Fitting a nanobody to a galactitol transporter subunit

A protein surface that mixes greasy side chains with polar ones poses a double problem: a binder must cover the hydrocarbon without leaving buried polar groups short of partners. The site studied here, on PTS galactitol transporter subunit IIB from a Candidatus Bathyarchaeota archaeon, was of this kind. Its helices offered isoleucines and a valine interspersed with threonines and a lysine, and a strand contributed an asparagine.

Target sequence: MRKNILVACGTAIATATIVAGKLKEFLKNHNIDANVIQCRFTEIDYYVKTLGRVDLIVTTAGFPERRDIPIVNGVPFISGIGREALEKKILEILKSH

Starting nanobody: QVQLVESGGGLVQAGDSLRLSCAASGRTDNYIFDGWFRQALGKEREFVAVILSSDGRTYYTDSVKGRFTISRDNAKNTVYLQMNSLKPEDTAVYYCARVTMGIDEDGDFYLDPTYWGQGTQVTVSS

Predicted structure:
């Protein structure tokens, strides 16, 4: 099933762009078919409604957890620190759904 | 502390090229990326291009993809923005920035502080 992933930011559009690029490369390397959509935090509910299903939200800053959609912090894609742990967590989330 | 000085701005015609330089001086520990940002009159500052310190990958805002190229010369501690096929909508003050990453007292990562240059004006006439 094709996955829908949001890369969400507050005002840090540059960091969301970096994270989206790294995430797309990672997904391609693992043969995961996904839409990666950049948005702002205020647009998340719009995309959940419009797409019908969002499988993962990757943030570029702290963000309160949601009960309906997994959220991970994508900063390790920028820094390189903790990147393997983030990638493993993303795979676990996407495989279980 | 890091000091950033931009140069290379000016008045050019649509279709022309310019190359901006951002010379960094001082200590540059733990920075995550360098970038170019711009602010047109009456608008908010927007990201233009970034280059990661970790792997040298580059990222661009959509309106400049294929026309602008960010690069870094580590020996000169200088970041460049090659701007080709300039358009009037590229008119802005261009700022270079260096972004660092910190760890707060709870061990969470954050992207701060940002060091900014003073800016260089680029004006593209039609």
């Amino acid at each position: 099933m094709r996955k829908n992933i949001l890369v969400a930011c507050g005002t840090a559009i540059a960091t969301a762009t970096i994270v989206a690029g790294k995430l797309k490369e990672f997904l391609k390397n693992h043969n995961i078919d996904a839409n990666v959509i950049q948005c702002r935090f205020t647009e998340i509910d719009y995309y959940v409604k419009t797409l019908g299903r969002v499988d993962l939200i990757v943030t570029t800053a702290g963000f309160p957890e949601r009960r309906d959609i997994p959220i991970v912090n994508g900063v390790p894609f920028i820094s390189g620190i903790g990147r393997e742990a983030l990638e493993k967590k993303i795979l676990e989330i996407l495989k279980s759904h | 502390q890091v000091q950033l000085v931009e140069s290379g701005g000016g008045l050019v015609q649509a279709g022309d090229s310019l190359r901006l330089s951002c010379a960094a001086s001082g200590r540059t520990d733990n920075y995550i990326f360098d970038g170019w940002f711009r602010q047109a009159l009456g608008k908010e500052r927007e990201f233009v291009a970034v280059i990661l310190s970790s792997d040298g990958r580059t990222y661009y805002t959509d309106s400049v993809k294929g026309r602008f190229t960010i690069s870094r010369d580590n020996a000169k501690n200088t970041v460049y923005l090659q701007m080709n096929s300039l358009k009037p909508e590229d008119t802005a003050v261009y700022y270079c920035a260096r972004v660092t990453m910190g760890i707060d007292e709870d061990g969470d990562f954050y992207l701060d502080p940002t060091y900014w240059g003073q800016g260089t004006q680029v004006t593209v006439s039609s």

Residues are numbered sequentially along each chain, not by an antibody scheme. All structures and binding effects described here were computed, and however plausible, none was measured. Each round mutated the best design so far, called the incumbent.

Round 1. V50F and L111T were made together. In the binder, V50 of CDR2 had rested on target I18, and L111 of CDR3 on target T15. The variant's predicted affinity sank far below the incumbent's, and no reliable complex emerged. Phenylalanine may have crowded I18, or threonine may have supplied too little hydrocarbon, but the two effects could not be separated.

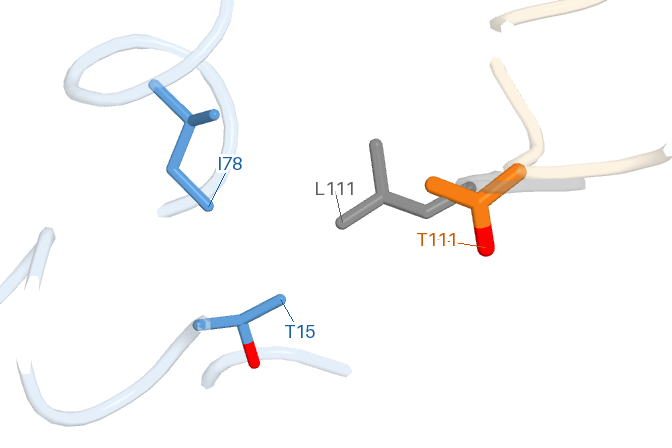
L111T near target T15 and I78, with the variant laid onto the earlier pose, the old side chain gray, the new one orange and target residues blue. Only one of the repeated predictions is pictured each time, with dashes for its possible hydrogen bonds; the description keeps to bonds found in a majority of the models.

Round 2. F109P replaced a CDR3 ring that had lain against target V75 and I81. Judged against the incumbent, the variant's predicted hold was firmer, and it became the new incumbent. P109 gave up I81 but met target N73, V75 and P76, and its backbone hydrogen-bonded to N73. Proline restricts backbone rotation, so it may have held the loop in a shape suited to that bond.

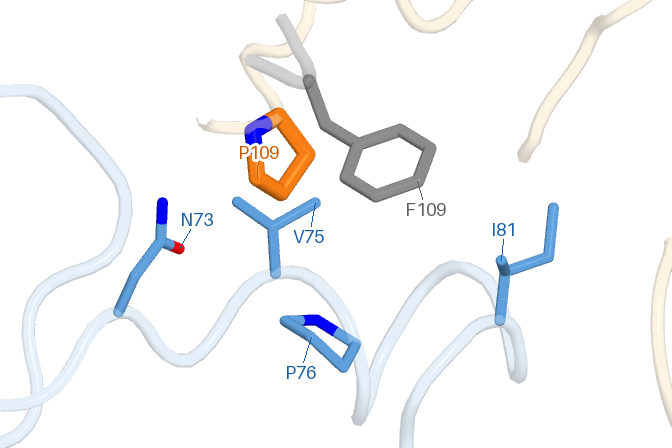
F109P with target N73, V75, P76 and I81.

Round 3. R57E reversed a charge in CDR2, where the arginine had formed a salt bridge with target E25 while sitting close to target K22. The short version: likely no change in binding, so the incumbent stayed. E57 paired with K22 but now lay near E25. Either charge thus met both attraction and repulsion, which probably explained the tie.

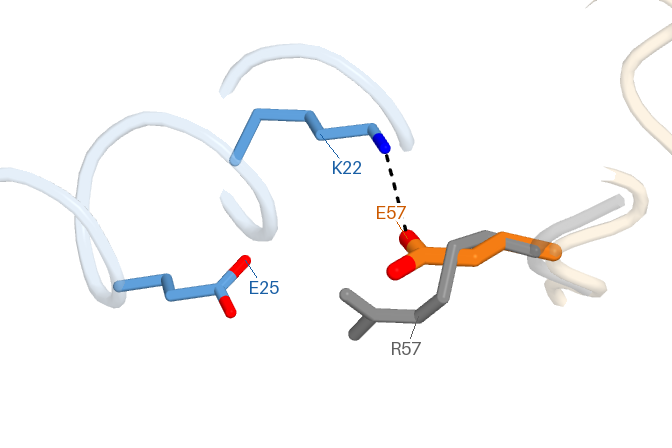
R57E with target K22 and E25.

Round 4. Y110Q and L111V altered neighbors in CDR3. Y110 had made no lasting contact, whereas L111 had touched target T15 and V75. Carrying both, the binder was predicted to interact far more weakly than the incumbent did, and it found no dependable placement. Suspicion fell on the shortened residue 111, though the pair alone could not establish that.

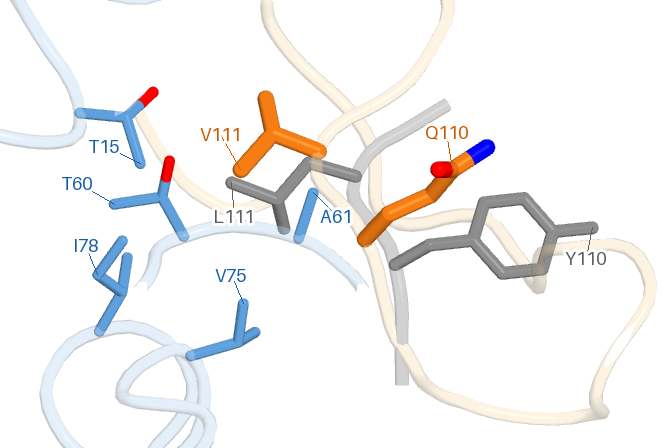
L111V and Y110Q with target T15, T60, A61, V75 and I78.

Round 5. L111V was made alone, shortening the side chain that spanned target T15 and V75. The variant was dropped, with far worse predicted binding and no trustworthy pose. This mutation was therefore enough to account for the previous loss. Valine branches closer to the backbone than leucine and, in this version of the loop, apparently could not fill the same space.

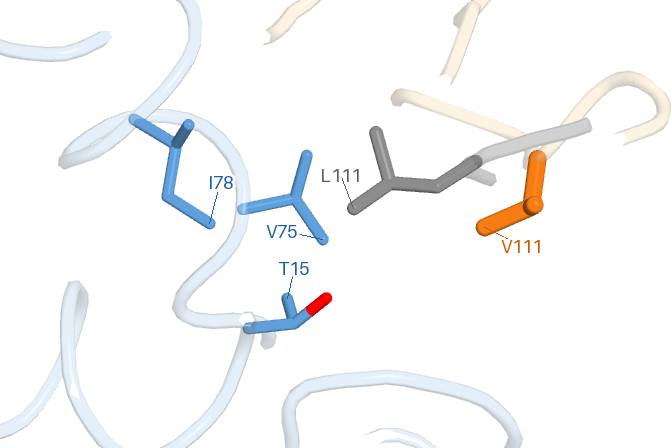
L111V with target T15, V75 and I78.

Round 6. D108T and L111P changed a CDR3 aspartate that had only grazed target N73 and the leucine lying on target T15 and V75. The variant's affinity probably fell far below the incumbent's, and its position on the target was left uncertain. Proline removes both leucine's reach and a backbone NH, a plausible cause, although D108T may have contributed.

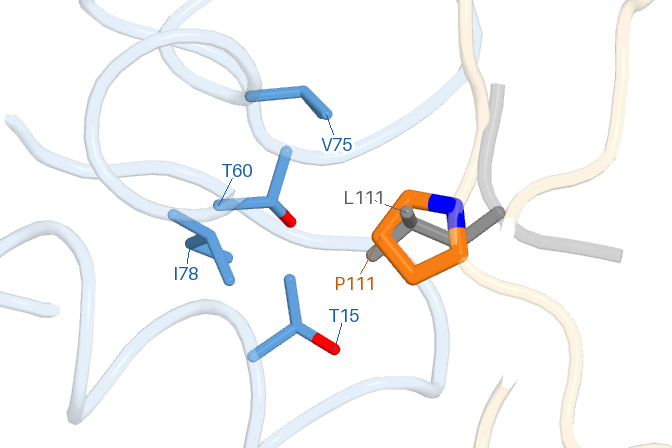
L111P with target T15, T60, V75 and I78.

Round 7. D55L put a hydrocarbon in place of the CDR2 carboxylate that had paired with target K22. Against the incumbent, its modelled grip was much looser, and no convincing complex formed. Leucine cannot make a salt bridge, so the result suggested that pairing with this lysine mattered.

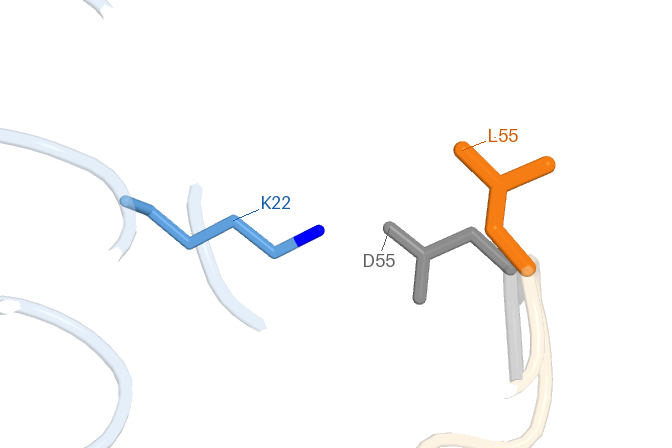
D55L near target K22, with the variant laid onto the earlier pose.

Round 8. R57E was combined with D108E. R57 had bridged to target E25 beside target K22, and D108 had just brushed target N73. In short, binding was likely better, and both mutations entered the incumbent. E57 again swapped its partner to K22, while E108 hydrogen-bonded to N73. Since R57E alone had been neutral, the gain probably came from glutamate's extra methylene bringing the carboxylate at 108 within reach.

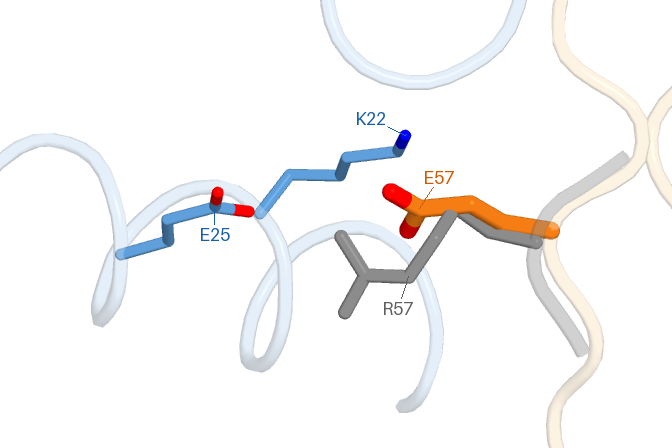
R57E with target K22 and E25.

Round 9. L111F enlarged the residue that now touched target T15, V75 and I78. With it, the computed interaction was far weaker than the incumbent's. F111 kept those partners and binder M101 gained target S79, but binder F33 lost target I78 and P109 lost its backbone bond to target N73. The ring seemed to fit only by displacing its neighbors.

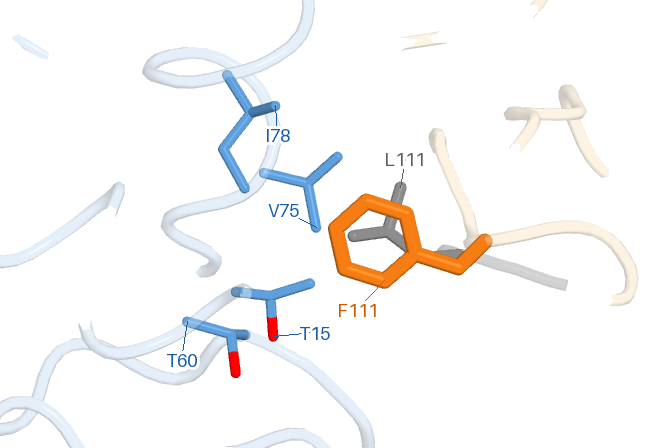
L111F with target T15, T60, V75 and I78.

Round 10. I32N and F33K rewrote part of CDR1, where I32 had covered target I78 and S79, and F33 target T15, I18 and I78. The variant was discarded: predicted binding was much worse, with no settled pose. An amide and a charge were presumably poor cover for these isoleucines, though neither mutation was tested separately.

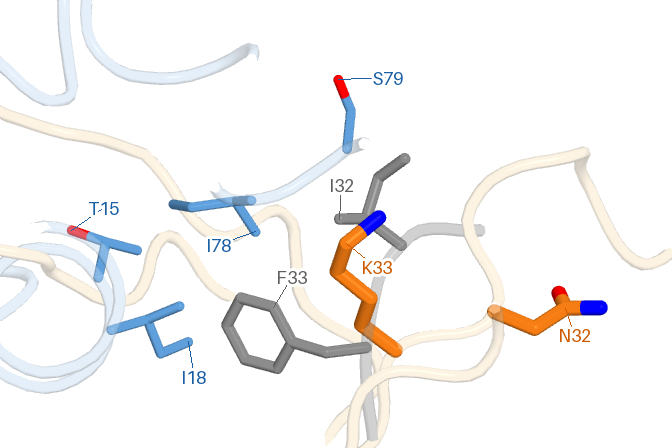
F33K and I32N near target T15, I18, I78 and S79, with the variant laid onto the earlier pose.

Round 11. Y59L exchanged a CDR2 tyrosine that had leaned on target I18. Predicted affinity dropped well below the incumbent's, by a large margin. L59 still reached I18, but the binder's framework residue F47 lost target I13. The broad ring may have helped seat this side of the nanobody, although the contacts only partly explained so large a loss.

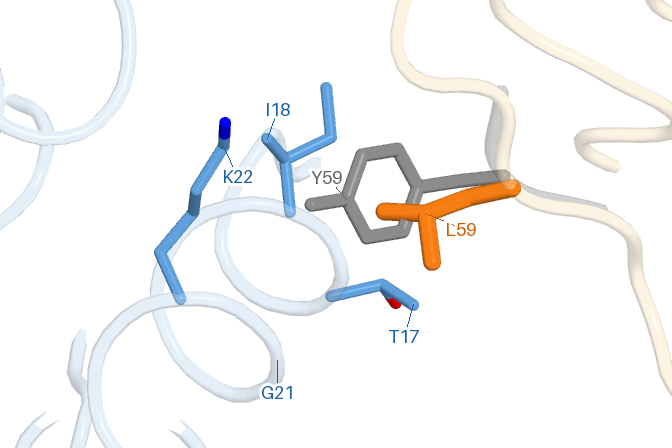
Y59L with target T17, I18, G21 and K22.

Round 12. Y59K placed a flexible, positive side chain where the same tyrosine had met target I18. Compared with the incumbent, the expected hold was far looser, and the complex could not be placed reliably. Repulsion from target K22 was possible, but because uncharged leucine had also fared badly, loss of the tyrosine ring was the simpler inference.

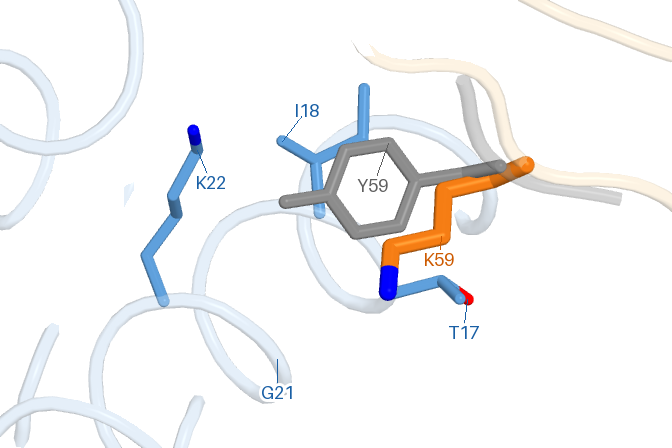
Y59K with target T17, I18, G21 and K22.

Round 13. L111Y set a phenol in place of the leucine against target T15, V75 and I78. The verdict was likely far worse binding, without a credible pose. Together with L111F, this suggested that the space was too tight for an aromatic ring.

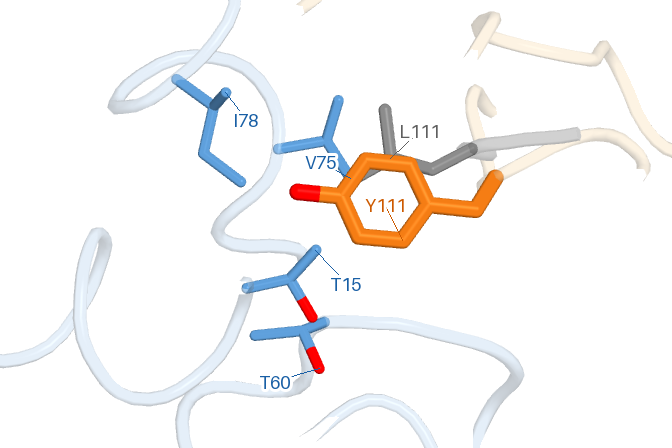
L111Y with target T15, T60, V75 and I78.

Round 14. F33Y added a hydroxyl to the CDR1 ring that had contacted target T15, I18 and I78. Carrying it, the binder formed a stronger predicted interaction than the incumbent, and took its place. Y33 lost I78 but stayed on I18 and hydrogen-bonded to T15. Tyrosine probably suited this mixed patch by offering a ring to the isoleucine and a polar partner to the threonine.

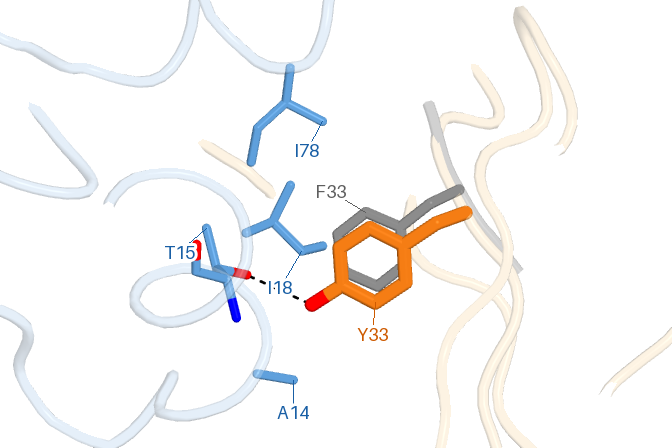
F33Y with target A14, T15, I18 and I78.

Round 15. M101L and Y110Q were paired in CDR3. M101 had touched target I81, while Y110 had skimmed target A61 and V75. The variant was a keeper, predicted to bind better, and both mutations were carried forward. L101 lay against target S79, Q110 only brushed V75, and binder P109 lost target P76. These shifts did not clearly explain the gain, and neither mutation could claim it alone.

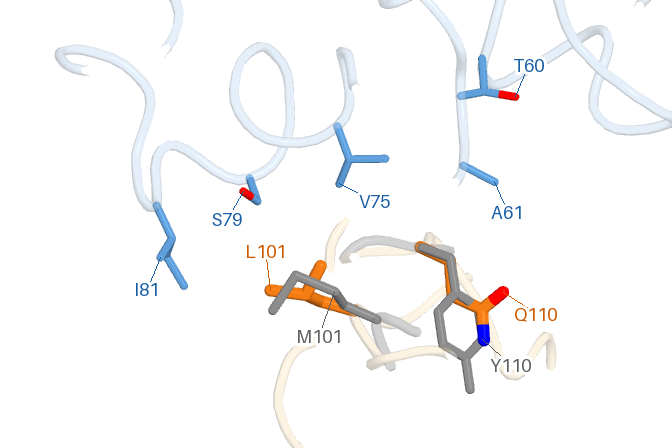
M101L and Y110Q with target T60, A61, V75, S79 and I81.

Round 16. S54G and L111V changed a CDR2 serine with no persistent contact and the leucine spanning target T15, V75 and I78. The variant's affinity probably slipped below the incumbent's, and it was set aside. G54 remained out of contact, and V111 retained only T15. Valine's shorter reach was the likely cost, though added flexibility from glycine could not be excluded.

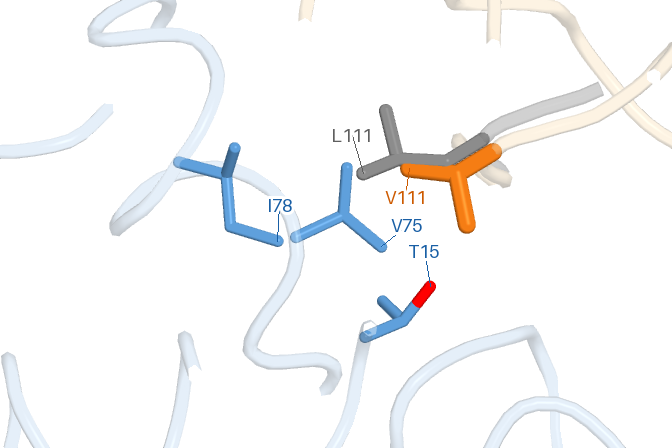
L111V with target T15, V75 and I78.

Round 17. I32L and P113E altered the CDR1 residue on target I78 and S79 and a CDR3 proline with no stable contact. Judged against the incumbent, the predicted hold was looser, so neither was kept. L32 added target V75, and E113 found no partner. Elsewhere, gains included a hydrogen bond from binder S54 to the backbone of target I78, while binder F47, E108 and P109 lost close packing with target I13, G62 and N73, respectively. Removing the proline may have relaxed CDR3, but the cause was not isolated.

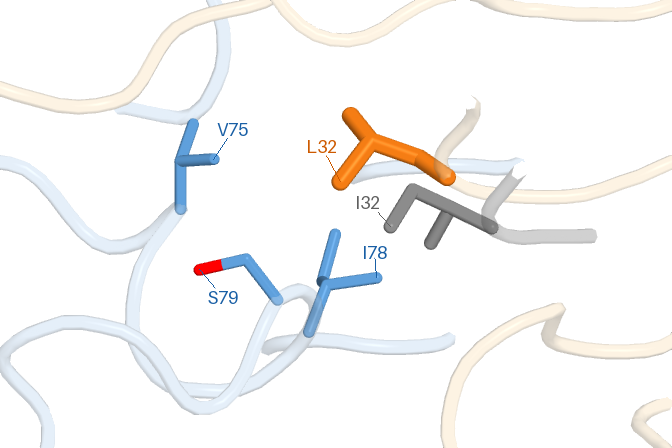
I32L with target V75, I78 and S79.

Round 18. I32L, V99A, Q110M and L111V came together. I32 had touched target I78 and S79; in CDR3, V99 had no regular partner, Q110 had grazed target V75, and L111 had spanned target T15, V75 and I78. The upshot was likely better binding, and this became the incumbent. L32 kept the same partners, A99 stayed out of contact, and M110 settled on target A61. V111 touched V75 and made a backbone hydrogen bond to T15, while binder D104 bonded to the backbone of target G62. Valine had appeared only in losing variants before, so the accompanying mutations may have reseated the loop to accommodate it. No single mutation could be credited.

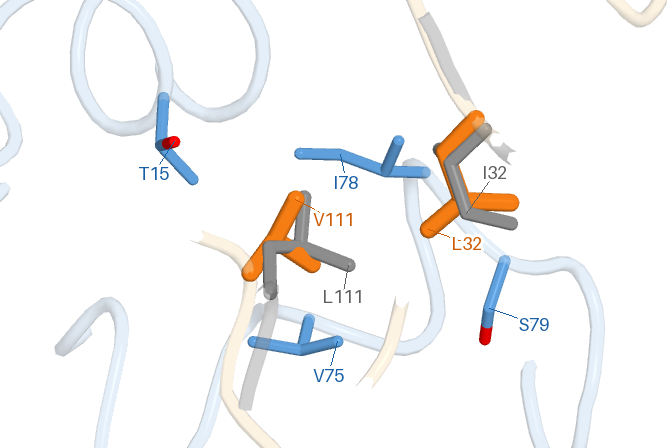
L111V and I32L with target T15, V75, I78 and S79.

Round 19. L52T put a smaller, polar residue where a CDR2 leucine had rested on target I18. With it, the modelled interaction roughly matched that of the incumbent, which was retained. T52 still touched I18, perhaps through its methyl group. Binder V111 gained packing against target T15 but lost its hydrogen bond there and its contact with target V75, and binder D104 lost its bond to target G62. The contacts did not explain why these losses cost so little.

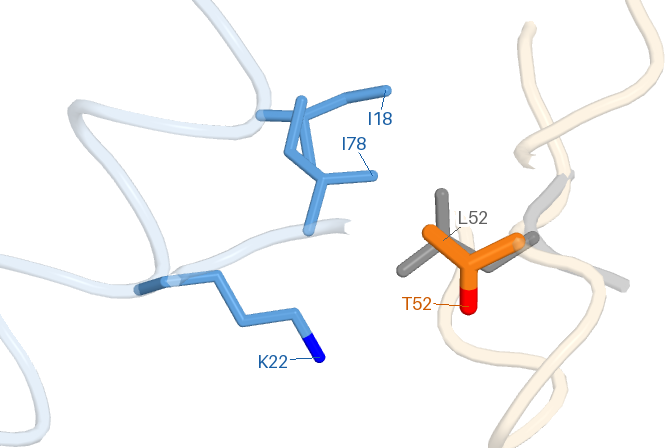
L52T with target I18, K22 and I78.

The best design overall came from round 18. It carried I32L, F33Y, R57E, V99A, M101L, D108E, F109P, Y110M and L111V, and was predicted to bind far better than the starting nanobody, with a confidently modelled interface.

Final nanobody: QVQLVESGGGLVQAGDSLRLSCAASGRTDNYLYDGWFRQALGKEREFVAVILSSDGETYYTDSVKGRFTISRDNAKNTVYLQMNSLKPEDTAVYYCARATLGIDEDGEPMVDPTYWGQGTQVTVSS

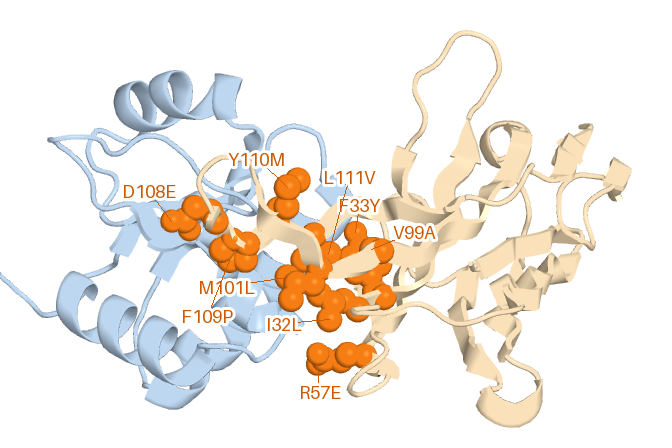
The final complex, with the target pale blue, the binder pale orange and side chains that differ from the start shown as orange spheres.

The predictions favored hydrophobic cover for the target's helices, with polar partners at specific points. Binder F37 and F47 covered target A14, with F47 extending to I13 and T17. Target I18 was surrounded by binder Y33, V50, L52 and Y59. Tyrosine was preferred at 33, where it could bond to target T15, and at 59, whereas 52 tolerated threonine. An aliphatic residue at binder position 32 suited target I78 and S79.

Among the polar contacts, the predictions favored an acid at binder position 55 for target K22, while either charge served at 57. Target N73 was best met by glutamate at 108 and the backbone of proline at 109. Binder position 111 called for an aliphatic side chain near target T15 and V75: leucine in most settings, and valine only with accompanying changes. The changes to avoid were aromatic rings at 111, loss of the acid at 55, and leucine or lysine at 59. Polar replacements at 32 and 33 together, V50F with L111T, and D108T with L111P were also disfavored, though only as pairs.